# Tuning a nanobody against Bardet-Biedl syndrome 4 protein

Our target is Bardet-Biedl syndrome 4 protein from Aculeata, possibly just one domain: MSCVSSCNLGIVFLTTGQPASAAIYLCAAVSAEPKNPTPYLLLGLALKRLDDLEGAERSLTKAHALAPQDPLILINYAVVLDTRGKQANATEILTALNDIMAVVDVDTQISQMAKKLSKKLQREKTEVNTNQELSAAESEERQLSADEV

Our starting binder is a nanobody: QVQLVESGGGSVQAGGSLRLSCVASGDIDSLYIVGWFRQAPGKEREGVAALFLKSRNTYYADSVKGRFTVSLDNAKNTVYLQMNSLKPEDTALYYCAAALTGEGSLTREQKMDYWGQGTQVTVSA

Predicted structure:
């Protein structure tokens, strides 16, 4: 089966809410054209819908390596990295996307997704800093109470 | 202030290579982006490549992707444009441009704060 045919079936299954069927045909597409970034992106989206985040990351890592300037690949890769708890890696990829958006116009949906992810990453940093400060204060308070006894 | 000086232009046969240099001087520590632009006869000036100085990310227009490479030599404060597999349609006046924090754009050249004088590249068929 050609990569074009497998990609077309993959797209149809994704748009009709059948990500497991999409993944089967998109696996065939990546085997047929291993240097084409498009099937890897689509496979990553299908695997993400299946909650196979490790597989989604592997597929998007390959898509990113093949097309490092593609804004649609960058945003989906950054989202999966963040969802997998790899906030530092997600921030690096989002920085690359923001750099590209500074020099070229992209689809508004991509810029909206980038803004949303940026806010989410900033909230996650703030929560971690606050929890660390609260834990340090609780440890200090417990120490003072022990000394009194 | 920042001064940009391009060099390395010239004439070459199709399929050949050239390396352009952009030497930056002055208050260069606050630069965010260095971009390469070109203007062919009868055409509007267009951005072809960019280097983001803090992230070290690069960007290339589709027309030059895979053939042109931007790099930085920090010791010399020089940004290079390596141009390989040159085509007659690459014939243009090439400009180095730079912008401060978040202002630069390859699609909105008015956002670039500093410009070089340009260096001519001519590619014969």
């Amino acid at each position: 089966m050609s990569c074009v045919s497998s990609c077309n079936l993959g797209i149809v299954f994704l748009t009709t809410g059948q990500p497991a069927s999409a993944a089967i045909y998109l696996c065939a597409a990546v085997s047929a054209e291993p240097k084409n970034p498009t099937p890897y992106l689509l496979l990553g989206l299908a695997l993400k819908r299946l909650d196979d985040l490790e597989g989604a990351e592997r597929s998007l890592t390959k898509a990113h390596a093949l097309a490092p300037q593609d804004p649609l690949i960058l945003i989906n890769y950054a989202v999966v990295l963040d969802t997998r708890g790899k906030q530092a890696n997600a921030t690096e990829i989002l920085t690359a996307l923001n750099d590209i958006m500074a020099v070229v116009d992209v689809d508004t949906q991509i810029s909206q997704m980038a803004k949303k992810l940026s806010k989410k990453l900033q909230r996650e940093k703030t929560e971690v800093n606050t929890n660390q400060e609260l834990s340090a204060a609780e440890s200090e308070e417990r120490q003072l109470s022990a000394d009194e006894v | 202030q920042v001064q940009l000086v391009e060099s390395g232009g010239g004439s070459v046969q199709a399929g050949g290579s050239l390396r352009l240099s952009c030497v930056a001087s002055g208050d260069i520590d606050s630069l965010y982006i260095v971009g390469w632009f070109r203007q062919a006869p009868g055409k509007e000036r267009e951005g072809v490549a960019a280097l983001f100085l803090k992230s070290r990310n690069t960007y290339y227009a589709d027309s030059v992707k895979g053939r042109f490479t931007v790099s930085l030599d920090n010791a010399k404060n020089t940004v290079y444009l390596q141009m390989n597999s040159l085509k007659p349609e690459d014939t243009a006046l090439y400009y180095c441009a730079a912008a401060l924090t978040g202002e630069g754009s390859l699609t909105r050249e008015q956002k670039m704060d500093y410009w070089g004088q340009g260096t001519q590249v001519t590619v014969s068929a």

The site centres on a target helix, around Thr95 to Val103, with Gln69 and Val104 in nearby loops. Target Asp99 accepts hydrogen bonds from binder Tyr32 in CDR1 and Ser55 and Asn57 in CDR2, while target Val103 meets CDR2 and CDR3. Numbering is sequential along each chain.

Every structure and change in binding here is computed, and none is measured. Each mutant carries substitutions in the binder and is compared with the baseline, our best design so far.

## p.Asn57Arg

We begin with p.Asn57Arg. Binder Asn57 rests against target Ala96 and hydrogen-bonds to Asp99. The mutant complex is likely looser than the baseline's, and no reliable pose emerges. Arginine's charge should suit aspartate, so its length may be the trouble.

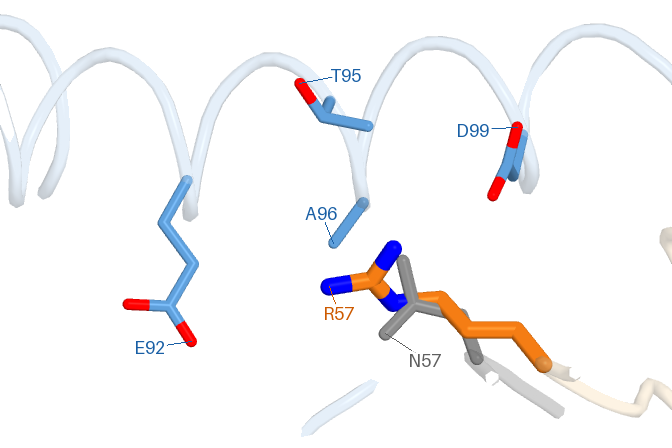
Here is p.Asn57Arg, old side chain gray and new orange, with target Glu92, Thr95, Ala96 and Asp99 in blue. Each close-up shows one of several predicted models, with close polar atoms joined by dashes; the text goes by what most predictions agree on, which may be fewer bonds.

## p.Phe52Leu + p.Ser55Ala

Now take p.Phe52Leu + p.Ser55Ala. Binder Phe52 lies against target Asp99 and Val103, and the serine hydrogen-bonds to that aspartate. This binder is predicted to underperform the baseline. Its placement is uncertain, and losing the ring, the hydroxyl or both could be responsible.

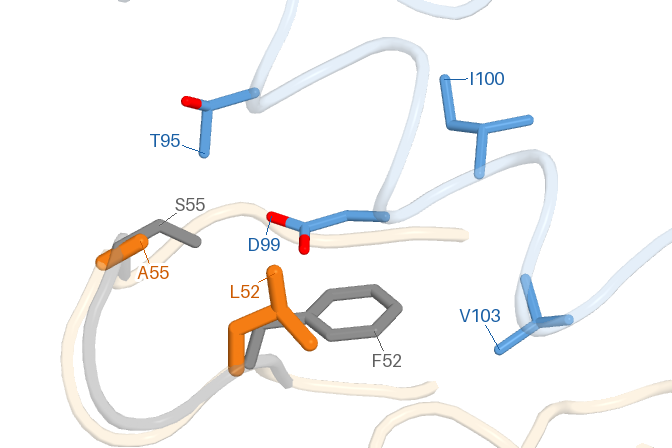
We see p.Phe52Leu + p.Ser55Ala on the earlier pose, near target Asp99 and Val103.

## p.Asn57Trp + p.Tyr59Gln

With p.Asn57Trp + p.Tyr59Gln, we replace the asparagine bonded to target Asp99 and a CDR2 tyrosine spanning target Gln69, Ile100, Val103 and Val104. Predicted binding is weaker, with no trustworthy pose. Tryptophan may crowd the helix, or glutamine may cover too little nonpolar surface.

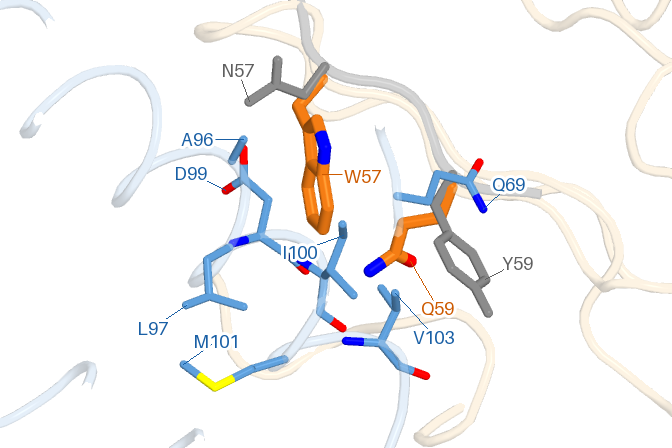
The earlier pose frames p.Asn57Trp + p.Tyr59Gln with target Gln69, Ala96, Asp99 and Ile100.

## p.Leu53Ile + p.Asp113Gln

The pair p.Leu53Ile + p.Asp113Gln alters CDR2 and CDR3 residues that have no consistent target contact. In terms of predicted binding, this is a step backward from the baseline. The pose is unresolved, and the contacts don't explain the loss.

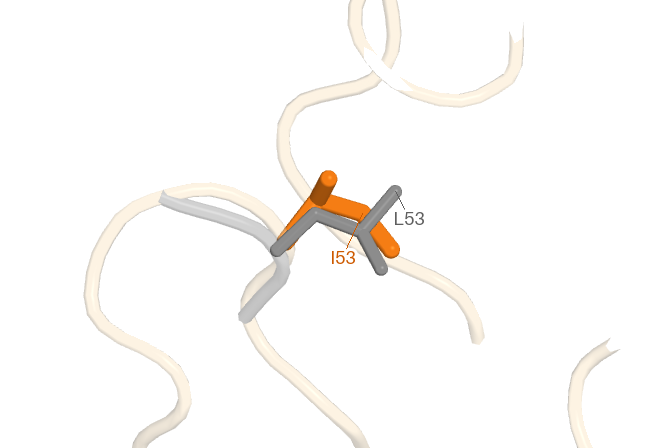
Here is p.Leu53Ile, with no target residue near enough to draw.

## p.Gly104Leu

In CDR3, p.Gly104Leu replaces a glycine that just grazes target Ala102. The model says this weakens the interface, and it offers no dependable pose. Perhaps the loop needs glycine's flexibility or small size.

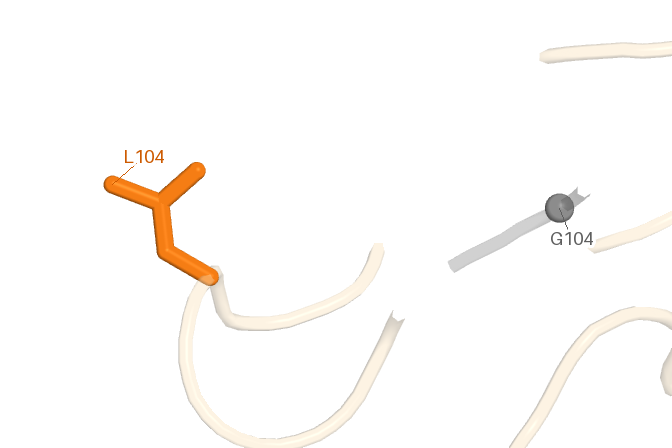
We see p.Gly104Leu on the earlier pose, with no target residue in drawing range.

## p.Phe52Glu

With p.Phe52Glu, an acid replaces the ring lying on target Asp99 and Val103. The complex is likely less tight than the baseline's, and its geometry is unclear. Glutamate plausibly gives up nonpolar packing while repelling the aspartate.

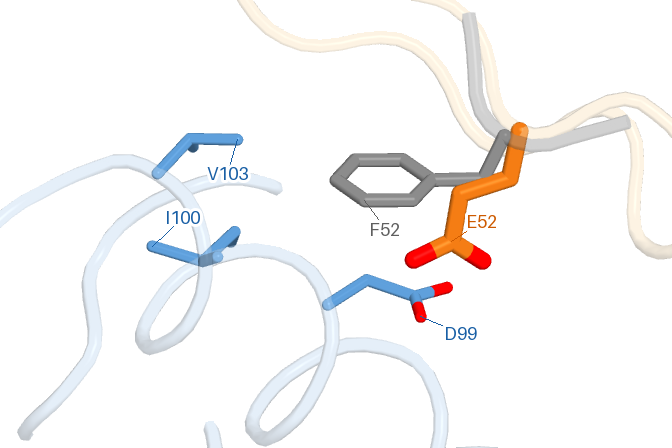
The earlier pose frames p.Phe52Glu with target Asp99, Ile100 and Val103.

## p.Phe52Tyr + p.Asn57Phe

Consider p.Phe52Tyr + p.Asn57Phe, where both original residues touch target Asp99. This binder is expected to fall short of the baseline, and cannot be placed reliably. Phenylalanine cannot supply asparagine's hydrogen bond, though the added tyrosine hydroxyl might also interfere.

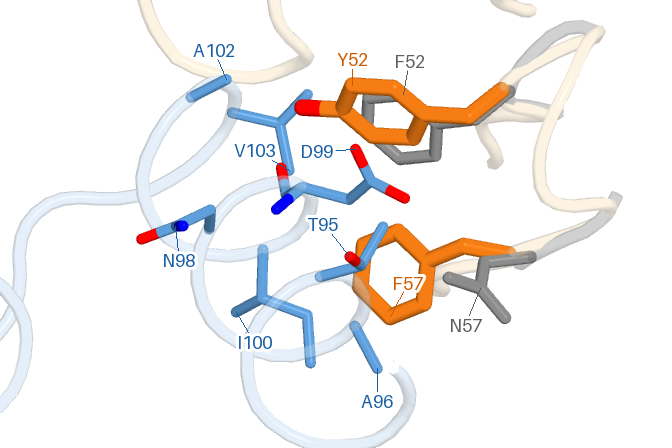
We see p.Phe52Tyr + p.Asn57Phe on the earlier pose, near target Ala96, Asp99 and Val103.

## p.Tyr32Phe

In CDR1, p.Tyr32Phe removes the hydroxyl from a tyrosine that hydrogen-bonds to target Asp99. Predicted binding is about the same, so the baseline stays.

The phenylalanine settles against target Ala102. Target Val103 loses its packing with binder Tyr59, but gains packing from binder Ile33 and hydrogen bonds to its backbone from binder Ser105 and Leu106. These gains may offset the losses.

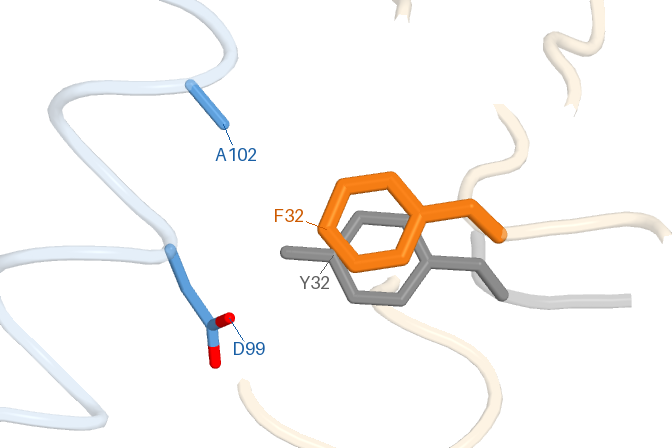
Here is p.Tyr32Phe with target Asp99 and Ala102.

## p.Asn57Leu

With p.Asn57Leu, a similarly sized nonpolar group replaces the amide touching target Ala96 and Asp99. For modelled binding, this is a loss against the baseline, and no firm pose results. Since size changes little, the amide's hydrogen bond probably matters.

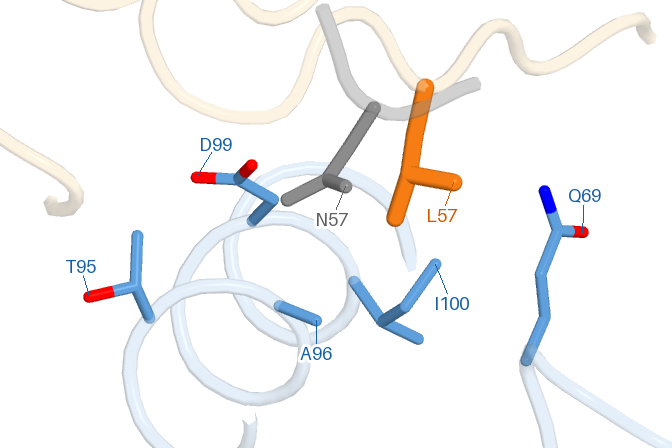
Target Gln69, Thr95, Ala96, Asp99 and Ile100 appear with p.Asn57Leu.

## p.Tyr59Met

Now p.Tyr59Met swaps the ring covering target Gln69, Ile100, Val103 and Val104 for a flexible chain. The model predicts a weakened interface, leaving the new contacts uncertain. Hydrophobicity alone seems insufficient here.

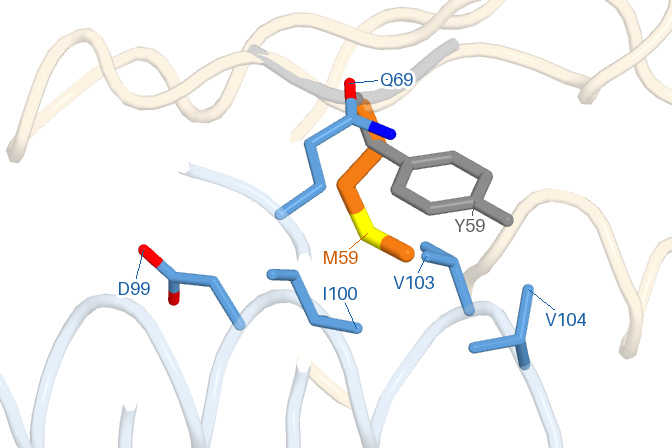
The earlier pose frames p.Tyr59Met with target Gln69, Ile100, Val103 and Val104.

## p.Tyr59Ala

With p.Tyr59Ala, the tyrosine on that same patch shrinks to a methyl group. The complex is likely looser than with the baseline. We have no convincing pose, but alanine and methionine both lack the broad, flat face this patch may need.

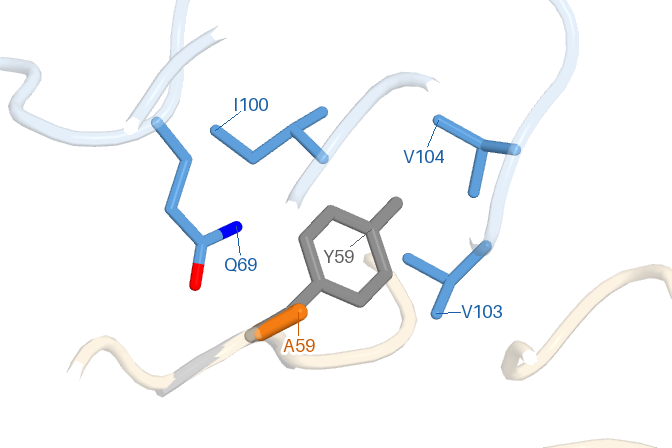
We see p.Tyr59Ala on the earlier pose, with target Gln69, Ile100, Val103 and Val104.

## p.Gly104Trp

Next, p.Gly104Trp puts a large ring where binder glycine brushes target Ala102. This binder is predicted to do worse than the baseline, and its position is unresolved. As with leucine, added bulk or reduced backbone freedom may disturb CDR3.

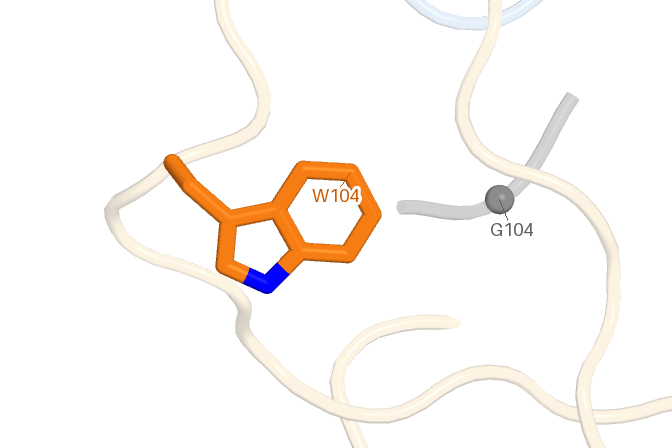
Here p.Gly104Trp sits on the earlier pose, with no target residue close enough to show.

## p.Ile33Met + p.Leu106Tyr

Take p.Ile33Met + p.Leu106Tyr. The CDR1 isoleucine skims target Val103, and the CDR3 leucine presses against it. Predicted binding is stronger, so both substitutions enter the baseline.

Methionine still only skims that valine, while tyrosine lies against target Ala102. Its ring may cover this small nonpolar side chain well, but we cannot credit either substitution alone.

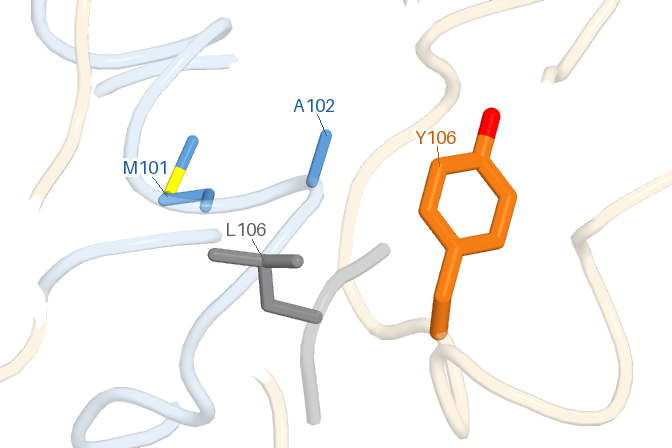
Here is p.Leu106Tyr with target Met101 and Ala102, the old binder overlaid on the new pose.

## p.Gly102Val + p.Arg108Tyr

Within CDR3, p.Gly102Val + p.Arg108Tyr replaces a glycine lightly touching target Asn98 and Ala102, and an arginine salt-bridged to target Asp105. The model says the interface stays about as strong, and we keep neither.

The pose shifts, valine finds no lasting contact, and tyrosine leans on target Lys115. That packing may compensate for the salt bridge.

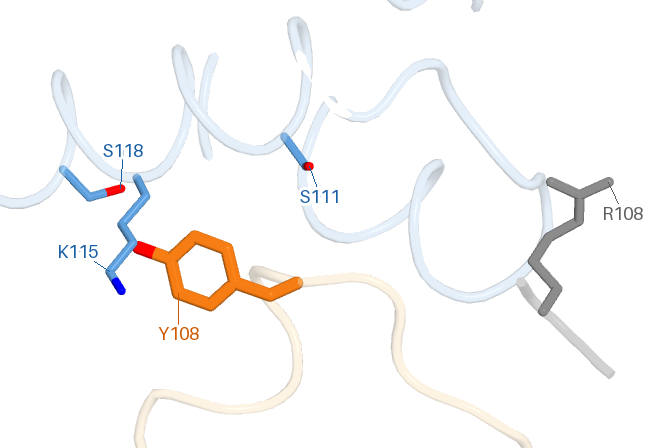
The new pose frames p.Arg108Tyr with target Ser111, Lys115 and Ser118.

## p.Ser105Lys

With p.Ser105Lys, we lengthen a CDR3 residue that grazes target Met101. The complex is likely tighter than the baseline's, and we carry lysine forward.

It only brushes target Met101 and Ala102, but the pose shifts and binder Met33 now nestles against target Val103. The benefit may therefore be indirect. Attraction to target Asp105 is conceivable, though no salt bridge from lysine appears.

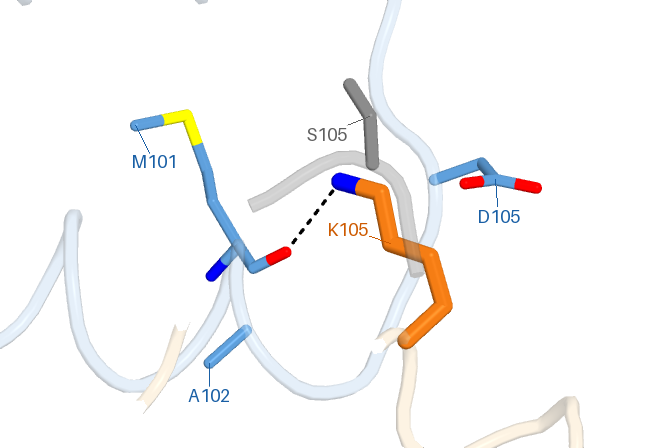
We see p.Ser105Lys in the new pose, with target Met101, Ala102 and Asp105.

## p.Phe52Ile + p.Tyr106Val

Now consider p.Phe52Ile + p.Tyr106Val. The phenylalanine still lies on target Asp99 and Val103, while the tyrosine has no stable contact in this baseline. The mutant is predicted to underperform it by a wide margin, with no credible pose. Losing binder Phe52 fits the earlier mutants, although valine could also unsettle CDR3.

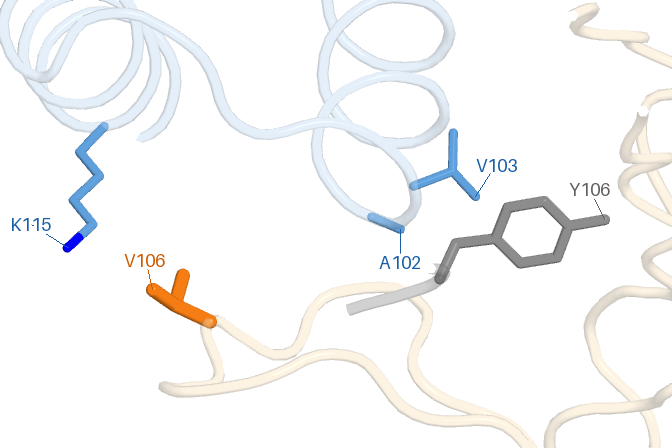
The earlier pose frames p.Tyr106Val with target Ala102, Val103 and Lys115.

## p.Arg108Trp

With p.Arg108Trp, we replace a CDR3 arginine that no longer holds any steady contact with the target. Computed binding is stronger, and tryptophan joins the baseline.

The pose adjusts, tryptophan rests on target Val103, and binder Lys111 hydrogen-bonds to the backbone of target Ala102. The broad indole probably buries more nonpolar surface. Tyrosine brought no gain here, but it is smaller and replaced an arginine that still had a partner.

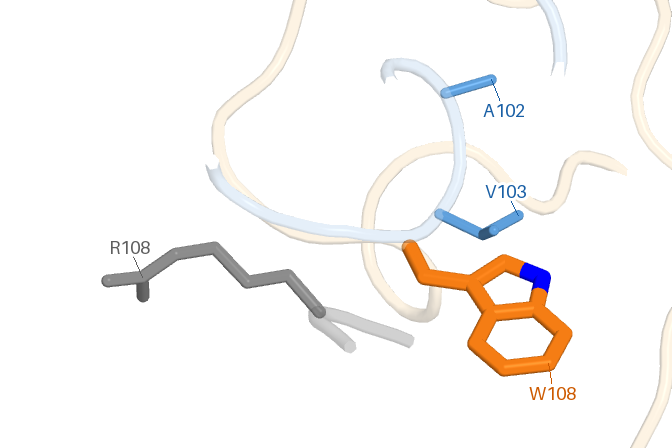
We see p.Arg108Trp in the new pose, with target Ala102 and Val103.

## p.Tyr32Met + p.Ala50Pro

In p.Tyr32Met + p.Ala50Pro, the outgoing tyrosine hydrogen-bonds to target Asp99 and covers Ala102, while the CDR2 alanine skims target Val103. In terms of predicted binding, this is a large step backward from the baseline.

The binder adopts a different pose, with methionine against target Val103 and proline just reaching target Gln69. Losing the ring, which phenylalanine preserved, may matter, or proline may distort the backbone.

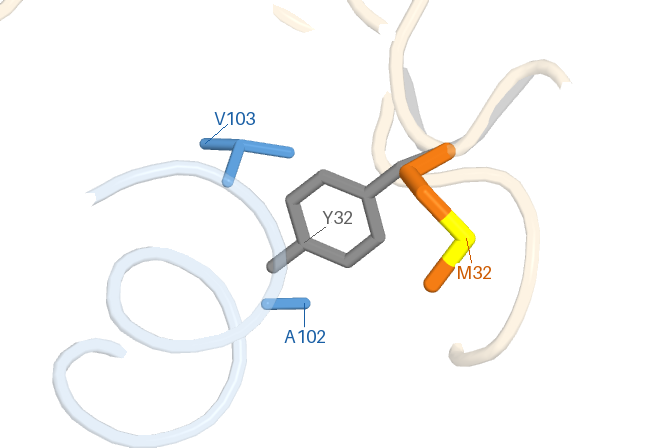
The new pose frames p.Tyr32Met with target Ala102 and Val103.

## p.Ile33Met + p.Ser105Lys + p.Leu106Tyr + p.Arg108Trp

Together, these substitutions give our best design: QVQLVESGGGSVQAGGSLRLSCVASGDIDSLYMVGWFRQAPGKEREGVAALFLKSRNTYYADSVKGRFTVSLDNAKNTVYLQMNSLKPEDTALYYCAAALTGEGKYTWEQKMDYWGQGTQVTVSA

It is predicted to bind far better than the start, with moderate confidence in the modelled interface.

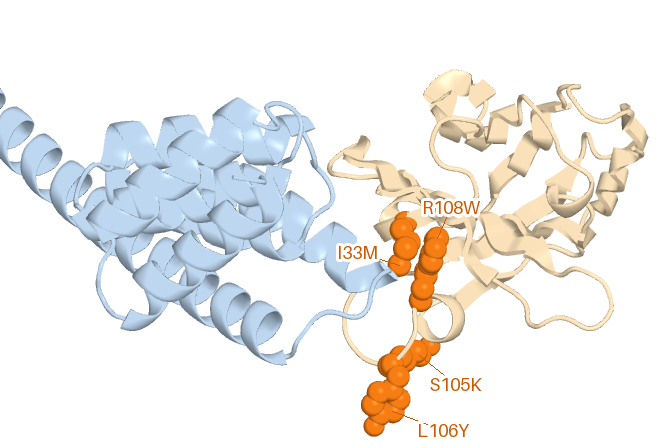
The whole complex shows the target in pale blue, the binder in pale orange and the changed side chains as orange spheres.

So what does this target want? The predictions favor hydrogen-bond donors around its Asp99 and nonpolar cover over its Val103. In the binder's CDR2, that means phenylalanine at 52, a compact amide at 57 and tyrosine at 59. Binder Ser55 also bonds to the aspartate, though it is never changed alone, and binder Tyr60 holds target Gln69 through its backbone. At binder position 32, tyrosine or phenylalanine serves.

Around that core, the predictions favor binder Trp108 and Met33 against target Val103, along with binder Lys105 and Tyr106, remembering that the methionine and tyrosine arrive together. They argue against bulk at binder Gly104, an acid at 52, long or nonpolar replacements at 57, and giving up the ring at 59.